Researcher: A tryptophan on a helix marks the site on our target, a BON domain-containing protein from Streptomycetaceae. The binder is a nanobody, numbered sequentially rather than by an antibody scheme.

The target sequence is: MADETGRLAGIVSRSDLLKPFLRRDSAIRDEIAHDVLVGTMRLAPDAISVSVAEGVVNLTGHVDERADIPVIVRLCRWVDGVVALHESINYTYDNLALDVEQPR

The starting nanobody is: QVQLVESGGGLVQAGDSLRLACAASGITSSIIIMGWFRQAPGKEREYIARIFMFLPRSYYADSVKGRYTISRDNAKNTAYLQMNSLKPEDTANYYCAAVDLFPSSSSEDEFDYWGQGTQVTVSS

Backbone model:
């Protein structure tokens, strides 16, 4: 079946998105898992599951300290090829919490 | 607040090399990324390279891959851009930028701090 995709304008200039995103997705996943989660954050290798599809990262799992979550998210956002990030990470200790609400 | 100051720009000939430096000052302990952009007259600002300050990763735009190298010196809070095999097409104002781990603004997906730029001109 012929595809009417233009190879010489617009979409063709982004052709890297089609063929390398499967291989690039696995590289993104491996960089996050190895360099960010284990290397920088010192998490156990199975603490956070990382899936990547078309540059969209999904993080699920558990950390001890809630304050690690925004750090993880921020670092992962800046890994090359990440276009969006979603997380469903649970925590044991809430070290972001404000124990007492402040008056306004 | 963080200030970024670029240096090392100038006039060179095609084929030459040049090294840019970007020194960060102020409250710099939470800077996680330093990067370089360039803008030629009449063109949009172009991303060039970025480096993590705390993990061993650097990334390059395809237009400069193989010719430019980004590096860092954390003791000086400085990022460097080594530019080799320069071409007239590399003529631009080169801007340093940085990402804070905890930005005070709502722009979470963009660079938080920008330098004023340093001009690089490559003659044939």
């Amino acid at each position: 079946m012929a595809d009417e995709t233009g190879r010489l304008a617009g979409i063709v200039s982004r052709s890297d998105l089609l063929k390398p995103f499967l291989r690039r997705d696995s590289a993104i996943r491996d960089e996050i898992a190895h360099d960010v989660l284990v290397g920088t954050m010192r998490l156990a290798p199975d603490a956070i599951s990382v899936s990547v599809a078309e540059g969209v990262v999904n993080l699920t799992g558990h950390v001890d300290e809630r304050a690690d979550i925004p750090v993880i998210v921020r670092l992962c956002r800046w890994v090359d090829g990440v276009v969006a990030l979603h997380e469903s990470i649970n925590y044991t200790y809430d070290n972001l919490a404000l124990d007492v609400e402040q008056p306004r | 607040q963080v200030q970024l100051v670029e240096s090392g720009g100038g006039l060179v000939q095609a084929g030459d090399s040049l090294r840019l430096a970007c020194a960060a000052s102020g409250i710099t302990s939470s800077i996680i990324i330093m990067g370089w952009f360039r803008q030629a007259p009449g063109k949009e600002r172009e991303y060039i390279a970025r480096i993590f300050m705390f993990l061993p990763r650097s990334y390059y735009a395809d237009s400069v891959k193989g010719r430019y190298t980004i590096s860092r010196d954390n003791a000086k809070n400085t990022a460097y851009l080594q530019m080799n095999s320069l071409k007239p097409e590399d003529t631009a104002n080169y801007y340093c930028a940085a990402v804070d781990l905890f930005p005070s603004s709502s722009s979470e997906d963009e660079f938080d701090y920008w330098g004023q730029g340093t001009q690089v001109t490559v003659s044939s």

How do they meet?

Modeller: All structures and binding outcomes here are computed estimates, and none has been measured. That tryptophan, target W78, lies against nanobody I33, R50, F52, V99 and F111. CDR2 faces the target's acidic E31, D35 and D80, while CDR3 meets its basic R74 and R77. This design is our initial template, the running best against which each trial is compared.

Researcher: What do L55I and Y59H do in CDR2?

Modeller: Predicted affinity falls sharply. In the template, L55 rests on target D35, while Y59 hydrogen-bonds to target E31 and touches V79 and D80. The shorter histidine may miss that bond, but the variant has no reliable placement to confirm this.

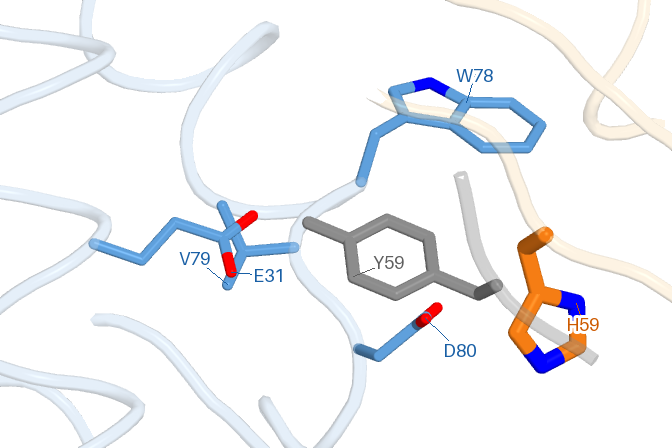
Y59H is shown with target E31, W78, V79 and D80, with the old side chain gray, the new one orange and target residues blue. The close-ups each come from a single predicted structure, whose polar contacts are dashed; some don't hold up in repeat predictions, and the text doesn't count them.

Researcher: And R50W with F54Y, in the same loop?

Modeller: They are predicted to diminish binding greatly. R50 hydrogen-bonds to the backbone of target W78 and forms a salt bridge with D80, whereas F54 only grazes target T40. Tryptophan adds bulk and removes the charge, though the resulting geometry is uncertain.

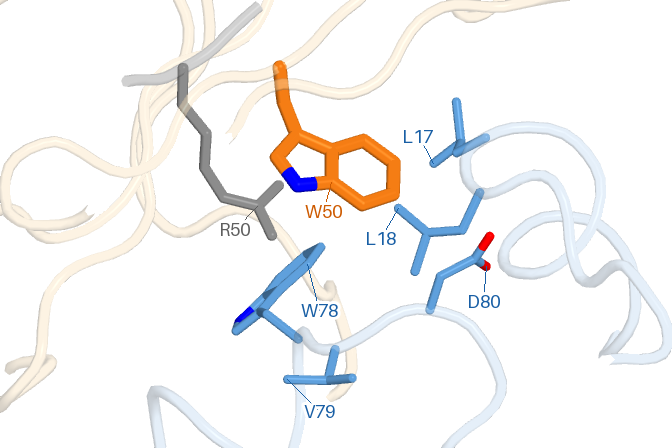
R50W is shown with target L17, L18, W78, V79 and D80.

Researcher: What about L55Y in CDR2 with F111Y in CDR3?

Modeller: Predicted affinity rises, and this becomes the template. Y55 keeps leucine's contact with target D35, reaches V36 and E31, and hydrogen-bonds to the latter. Y111 lies against target W78 as phenylalanine did. Nearby, F54 settles onto target T40 and Y59 leaves target V79. The ring and hydroxyl of Y55 plausibly suit this partly acidic, partly hydrophobic patch, but either mutation could contribute.

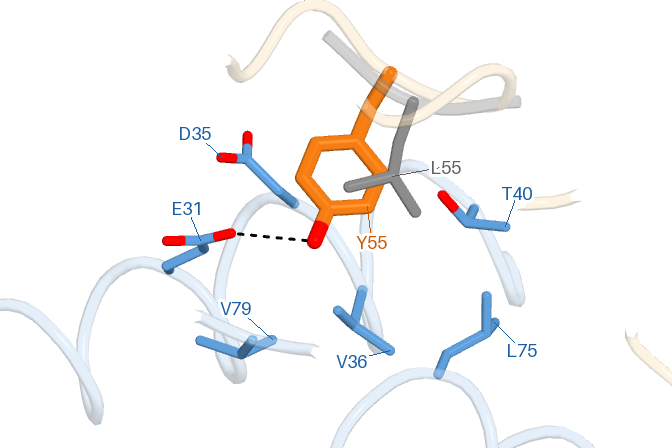
L55Y is shown with target E31, D35, V36 and T40.

Researcher: How do R50G and F54P fare?

Modeller: There is a large decrease in predicted affinity, and no dependable complex emerges. Glycine cannot supply arginine's bonds to target W78 and D80. Proline removes the aromatic ring resting on target T40 and may also distort CDR2.

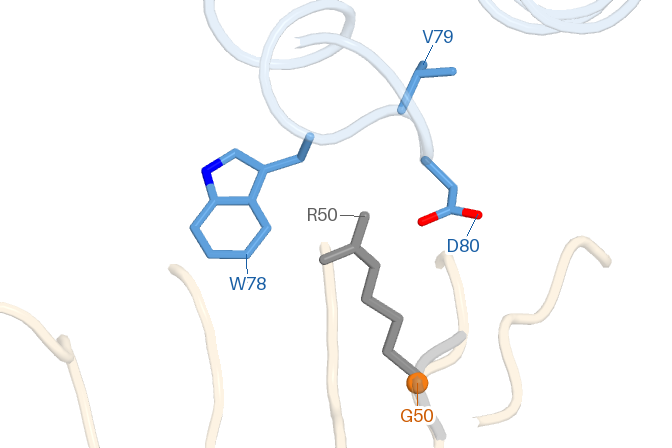
R50G is shown with target W78, V79 and D80.

Researcher: What happens with R50Y and, in CDR3, L101W?

Modeller: Predicted affinity falls steeply. Y50 still bonds to the backbone of target W78 but loses the salt bridge to D80. W101 stays on target V71 while trading R74 and L75 for T40 and M41, and nanobody F102 comes off V71. The lost charge or the altered packing could be responsible.

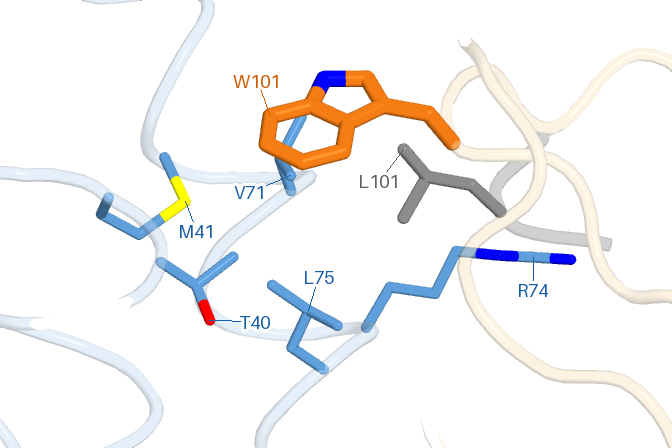
L101W is shown with target T40, M41, V71, R74 and L75.

Researcher: And R50E, F52Y, Y55Q and L101M together?

Modeller: This set is predicted to diminish binding severely. With no trustworthy placement, I can only infer that E50 repels target D80 and that Q55 covers the target's E31, D35 and V36 less well. The template's packing through F52 and L101 may also suffer.

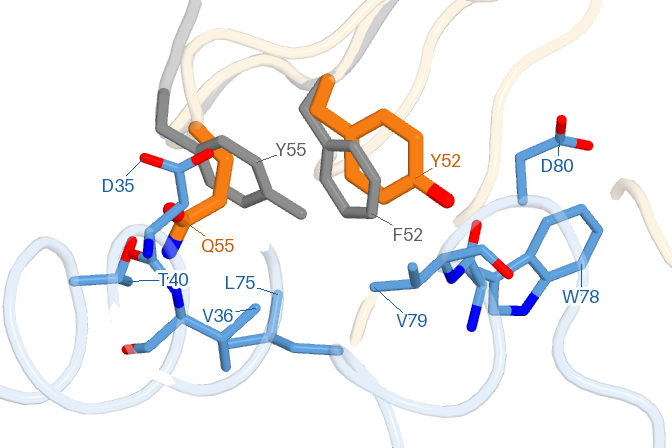
Y55Q and F52Y are shown with target D35, V36, W78 and V79.

Researcher: What does F52L with L101Y give?

Modeller: A much lower predicted affinity. The template's F52 covers target W78 and V79, and its L101 fits against target V71, R74 and L75. One side chain shrinks and the other grows, but the variant's position is too uncertain to tell which matters.

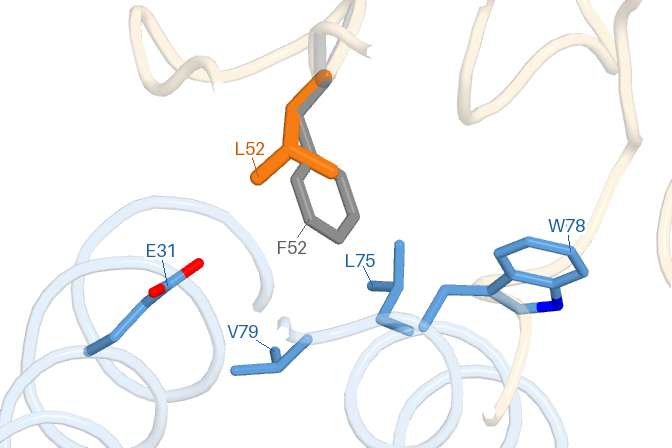
F52L is shown with target E31, L75, W78 and V79.

Researcher: How about V99F, P103Q, D109Y and D112Q, all in CDR3?

Modeller: Predicted affinity decreases greatly. F99 still touches target W78, but Q103 gives up proline's contact with target R74. The salt bridges from D109 to target R77 and from D112 to target R74 vanish, and neither replacement finds a stable partner. A backbone bond to R74 also passes from nanobody D100 to L101. Losing charge pairs without compensation is a likely cost.

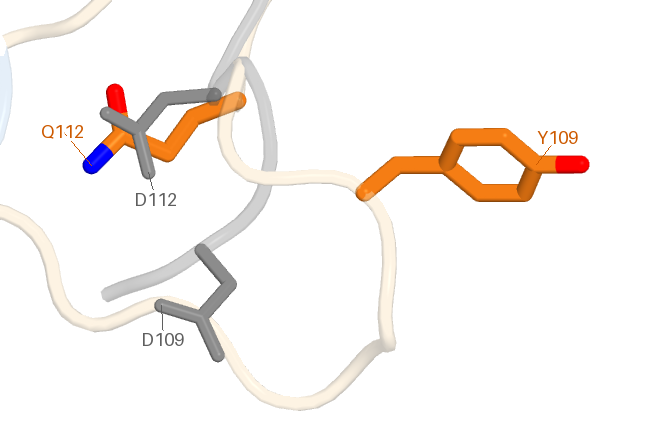
D109Y and D112Q are shown with no target residue near enough to draw.

Researcher: What about Y55V with the reversion Y111F?

Modeller: Predicted affinity falls a long way. V55 touches target D35 and G39 but loses V36 and the hydrogen bond to E31. F111 stays on target W78, while D109 loses its bridge to target R77. This fits a useful role for Y55, though both positions again change together.

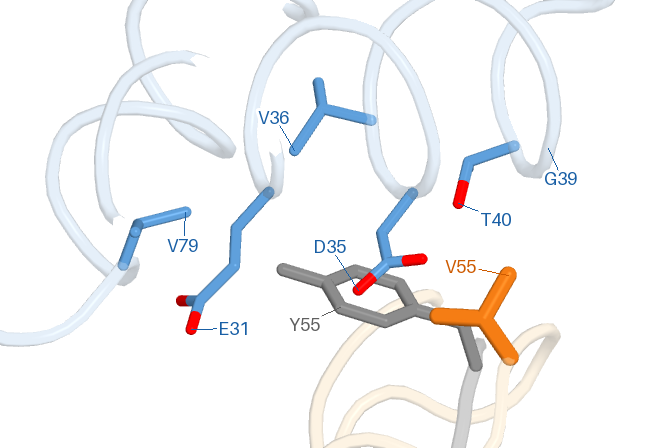
Y55V is shown with target E31, D35, V36 and G39.

Researcher: And I32Y in CDR1 with V99H?

Modeller: The pair is predicted to diminish binding substantially. Y32 keeps isoleucine's contact with target L75 and adds a bond to the R74 backbone. H99 remains on target W78, but L101 loses target R74. These contacts do not readily explain so large a drop.

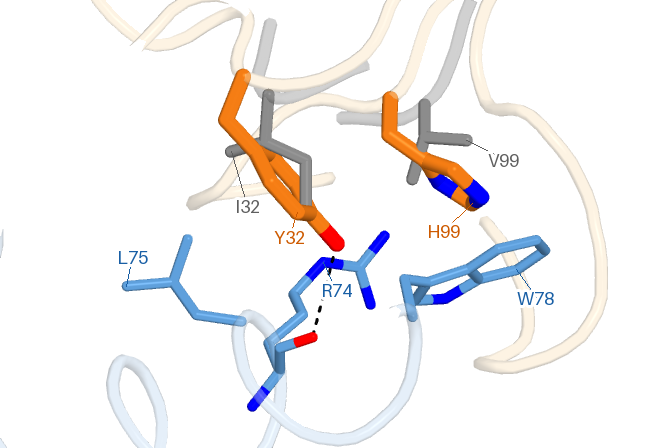
I32Y and V99H are shown with target R74, L75 and W78.

Researcher: What comes of I33Y, R50I, F54Q and D112Q?

Modeller: Predicted affinity decreases, though less drastically. The nanobody shifts, and Y33 in CDR1 adds a hydrogen bond to target W78 and contact with R74. I50 touches W78 without arginine's polar bonds, Q54 leaves target T40, and Q112 drops the bridge to target R74. Y55 also loses its bond to target E31. The gains apparently do not cover the losses.

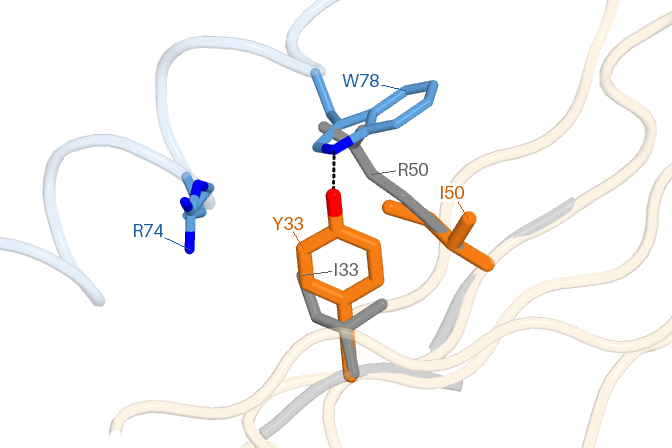
R50I and I33Y are shown with target R74 and W78.

Researcher: How does the trial of I33V and S58A go?

Modeller: Predicted affinity increases, so both mutations join the template. V33 touches target W78 as isoleucine did, and CDR2 position 58 has no lasting target contact before or after. The contacts leave this gain unexplained.

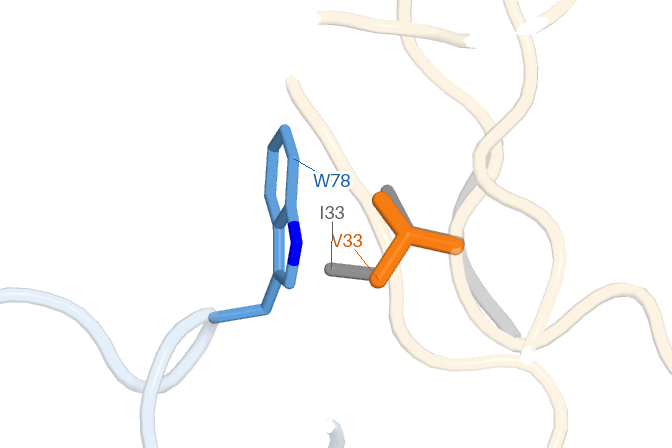
I33V is shown with target W78.

Researcher: What about F54S, Y55K, Y59H and V99M?

Modeller: Predicted affinity falls heavily, with no credible placement. The template has F54 on target T40, Y55 and Y59 bonded to target E31, and V99 against target W78. Lysine might seem suited to the acidic patch, but it may not replace a ring's packing, and the other mutations obscure its effect.

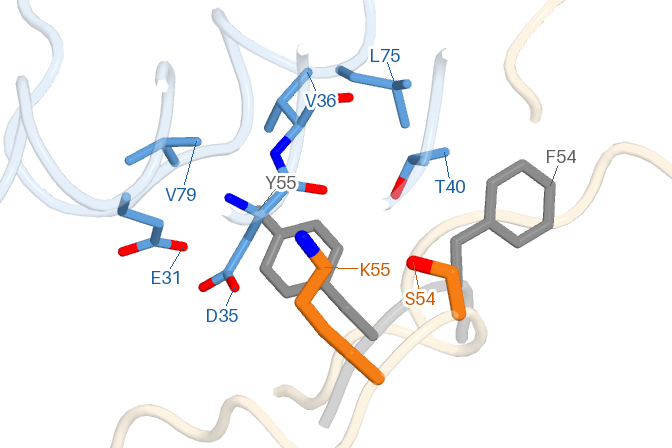
Y55K and F54S are shown with target E31, D35, V36 and T40.

Researcher: And Y55S with S107K in CDR3?

Modeller: They are predicted to diminish binding strongly. The nanobody moves, and S55 keeps none of tyrosine's contacts with target E31, D35 and V36. Position 107 has no persistent target contact in either form, so the missing tyrosine is the likelier cause.

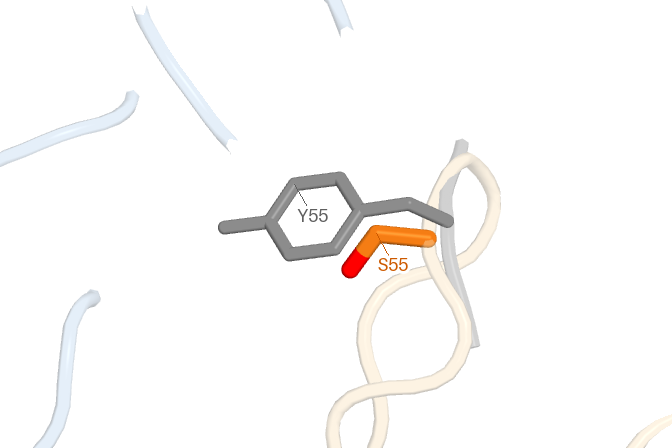
Y55S is shown with no target residue within drawing distance.

Researcher: What do F52G, Y59V, S107V and D109W do?

Modeller: They are predicted to boost binding, and all enter the template. W109 exchanges aspartate's salt bridge with target R77 for a bond to its backbone, and lies against target R77, W78 and V83. The nanobody shifts, bringing I32 onto W78. G52 gives up target W78 and V79, V59 keeps target D80 but loses E31, and V107 remains without a steady partner. R50's bridge to target D80 and E108's backbone bond to target R74 also go. The broad tryptophan ring may outweigh these losses, but no variant isolates it.

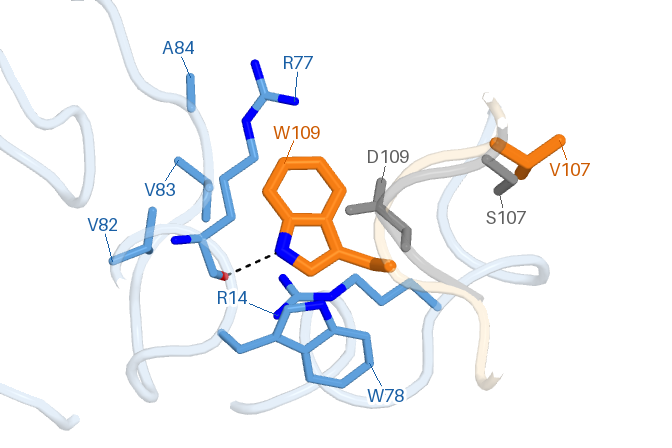
D109W and S107V are shown with target R77, W78, V82, V83 and A84.

Researcher: And R50T, Y55S, D100R and F102A?

Modeller: Predicted affinity decreases sharply, and the complex cannot be placed reliably. T50 and S55 are probably too short to keep the bonds to target W78 and E31. D100 bonds through its backbone to target R74, which an arginine might repel. F102 has no stable target contact in this template.

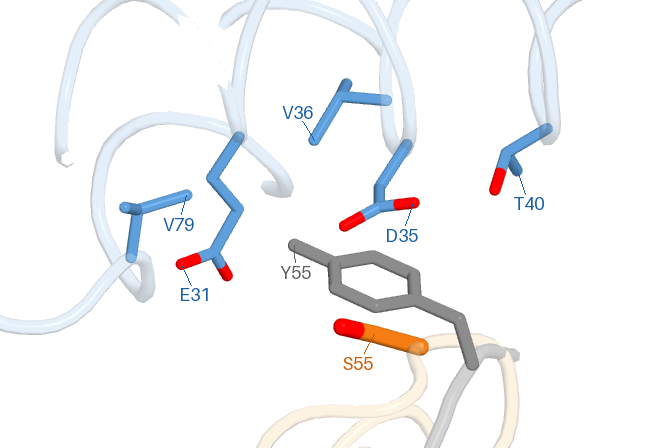
Y55S is shown with target E31, D35, V36, T40 and V79.

Researcher: Which design comes out best overall?

Modeller: The one carrying I33V, F52G, L55Y, S58A, Y59V, S107V, D109W and F111Y. Its predicted affinity is far above the starting design's, and its interface is modelled with confidence.

Its sequence is: QVQLVESGGGLVQAGDSLRLACAASGITSSIIVMGWFRQAPGKEREYIARIGMFYPRAVYADSVKGRYTISRDNAKNTAYLQMNSLKPEDTANYYCAAVDLFPSSSVEWEYDYWGQGTQVTVSS

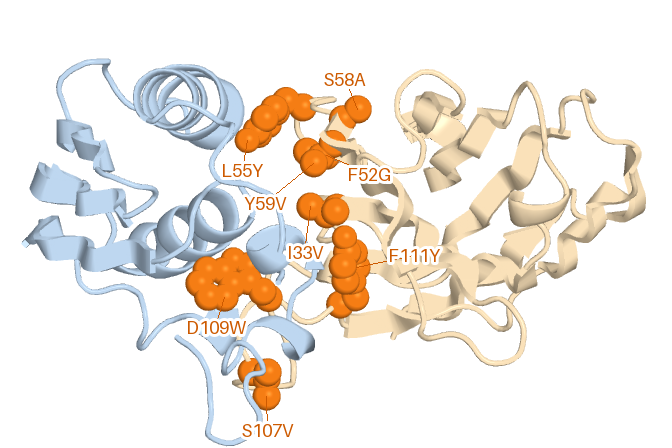
The final complex is shown with the target pale blue, the nanobody pale orange and side chains that differ from the start as orange spheres.

Researcher: So what does this target want from a binder?

Modeller: The predictions favor surrounding target W78 with compact hydrophobic side chains at nanobody positions 32, 33 and 99 and aromatic ones at 109 and 111. They also favor R50, bonded to the W78 backbone. Every variant replacing it has lower predicted affinity, although its salt bridge is absent from the best design.

On the target's acidic helix, they favor nanobody Y55 against E31, D35 and V36, with nanobody R57 pairing with the acids. Alongside, F54 covers target T40 and L75. On the basic helix, L101 fits against target V71, R74 and L75, while P103 and the D100 backbone help hold R74. The acidic D112 and E108 pair with target R74 and R77, respectively.

The predictions argue against shrinking Y55, enlarging positions 32, 99 or 101, or removing CDR3 salt bridges with nothing in their place. Nanobody F52, Y59 and D109 can be replaced in a combination that brings new packing around target W78. Since every trial combines mutations, these preferences for single positions remain inferences.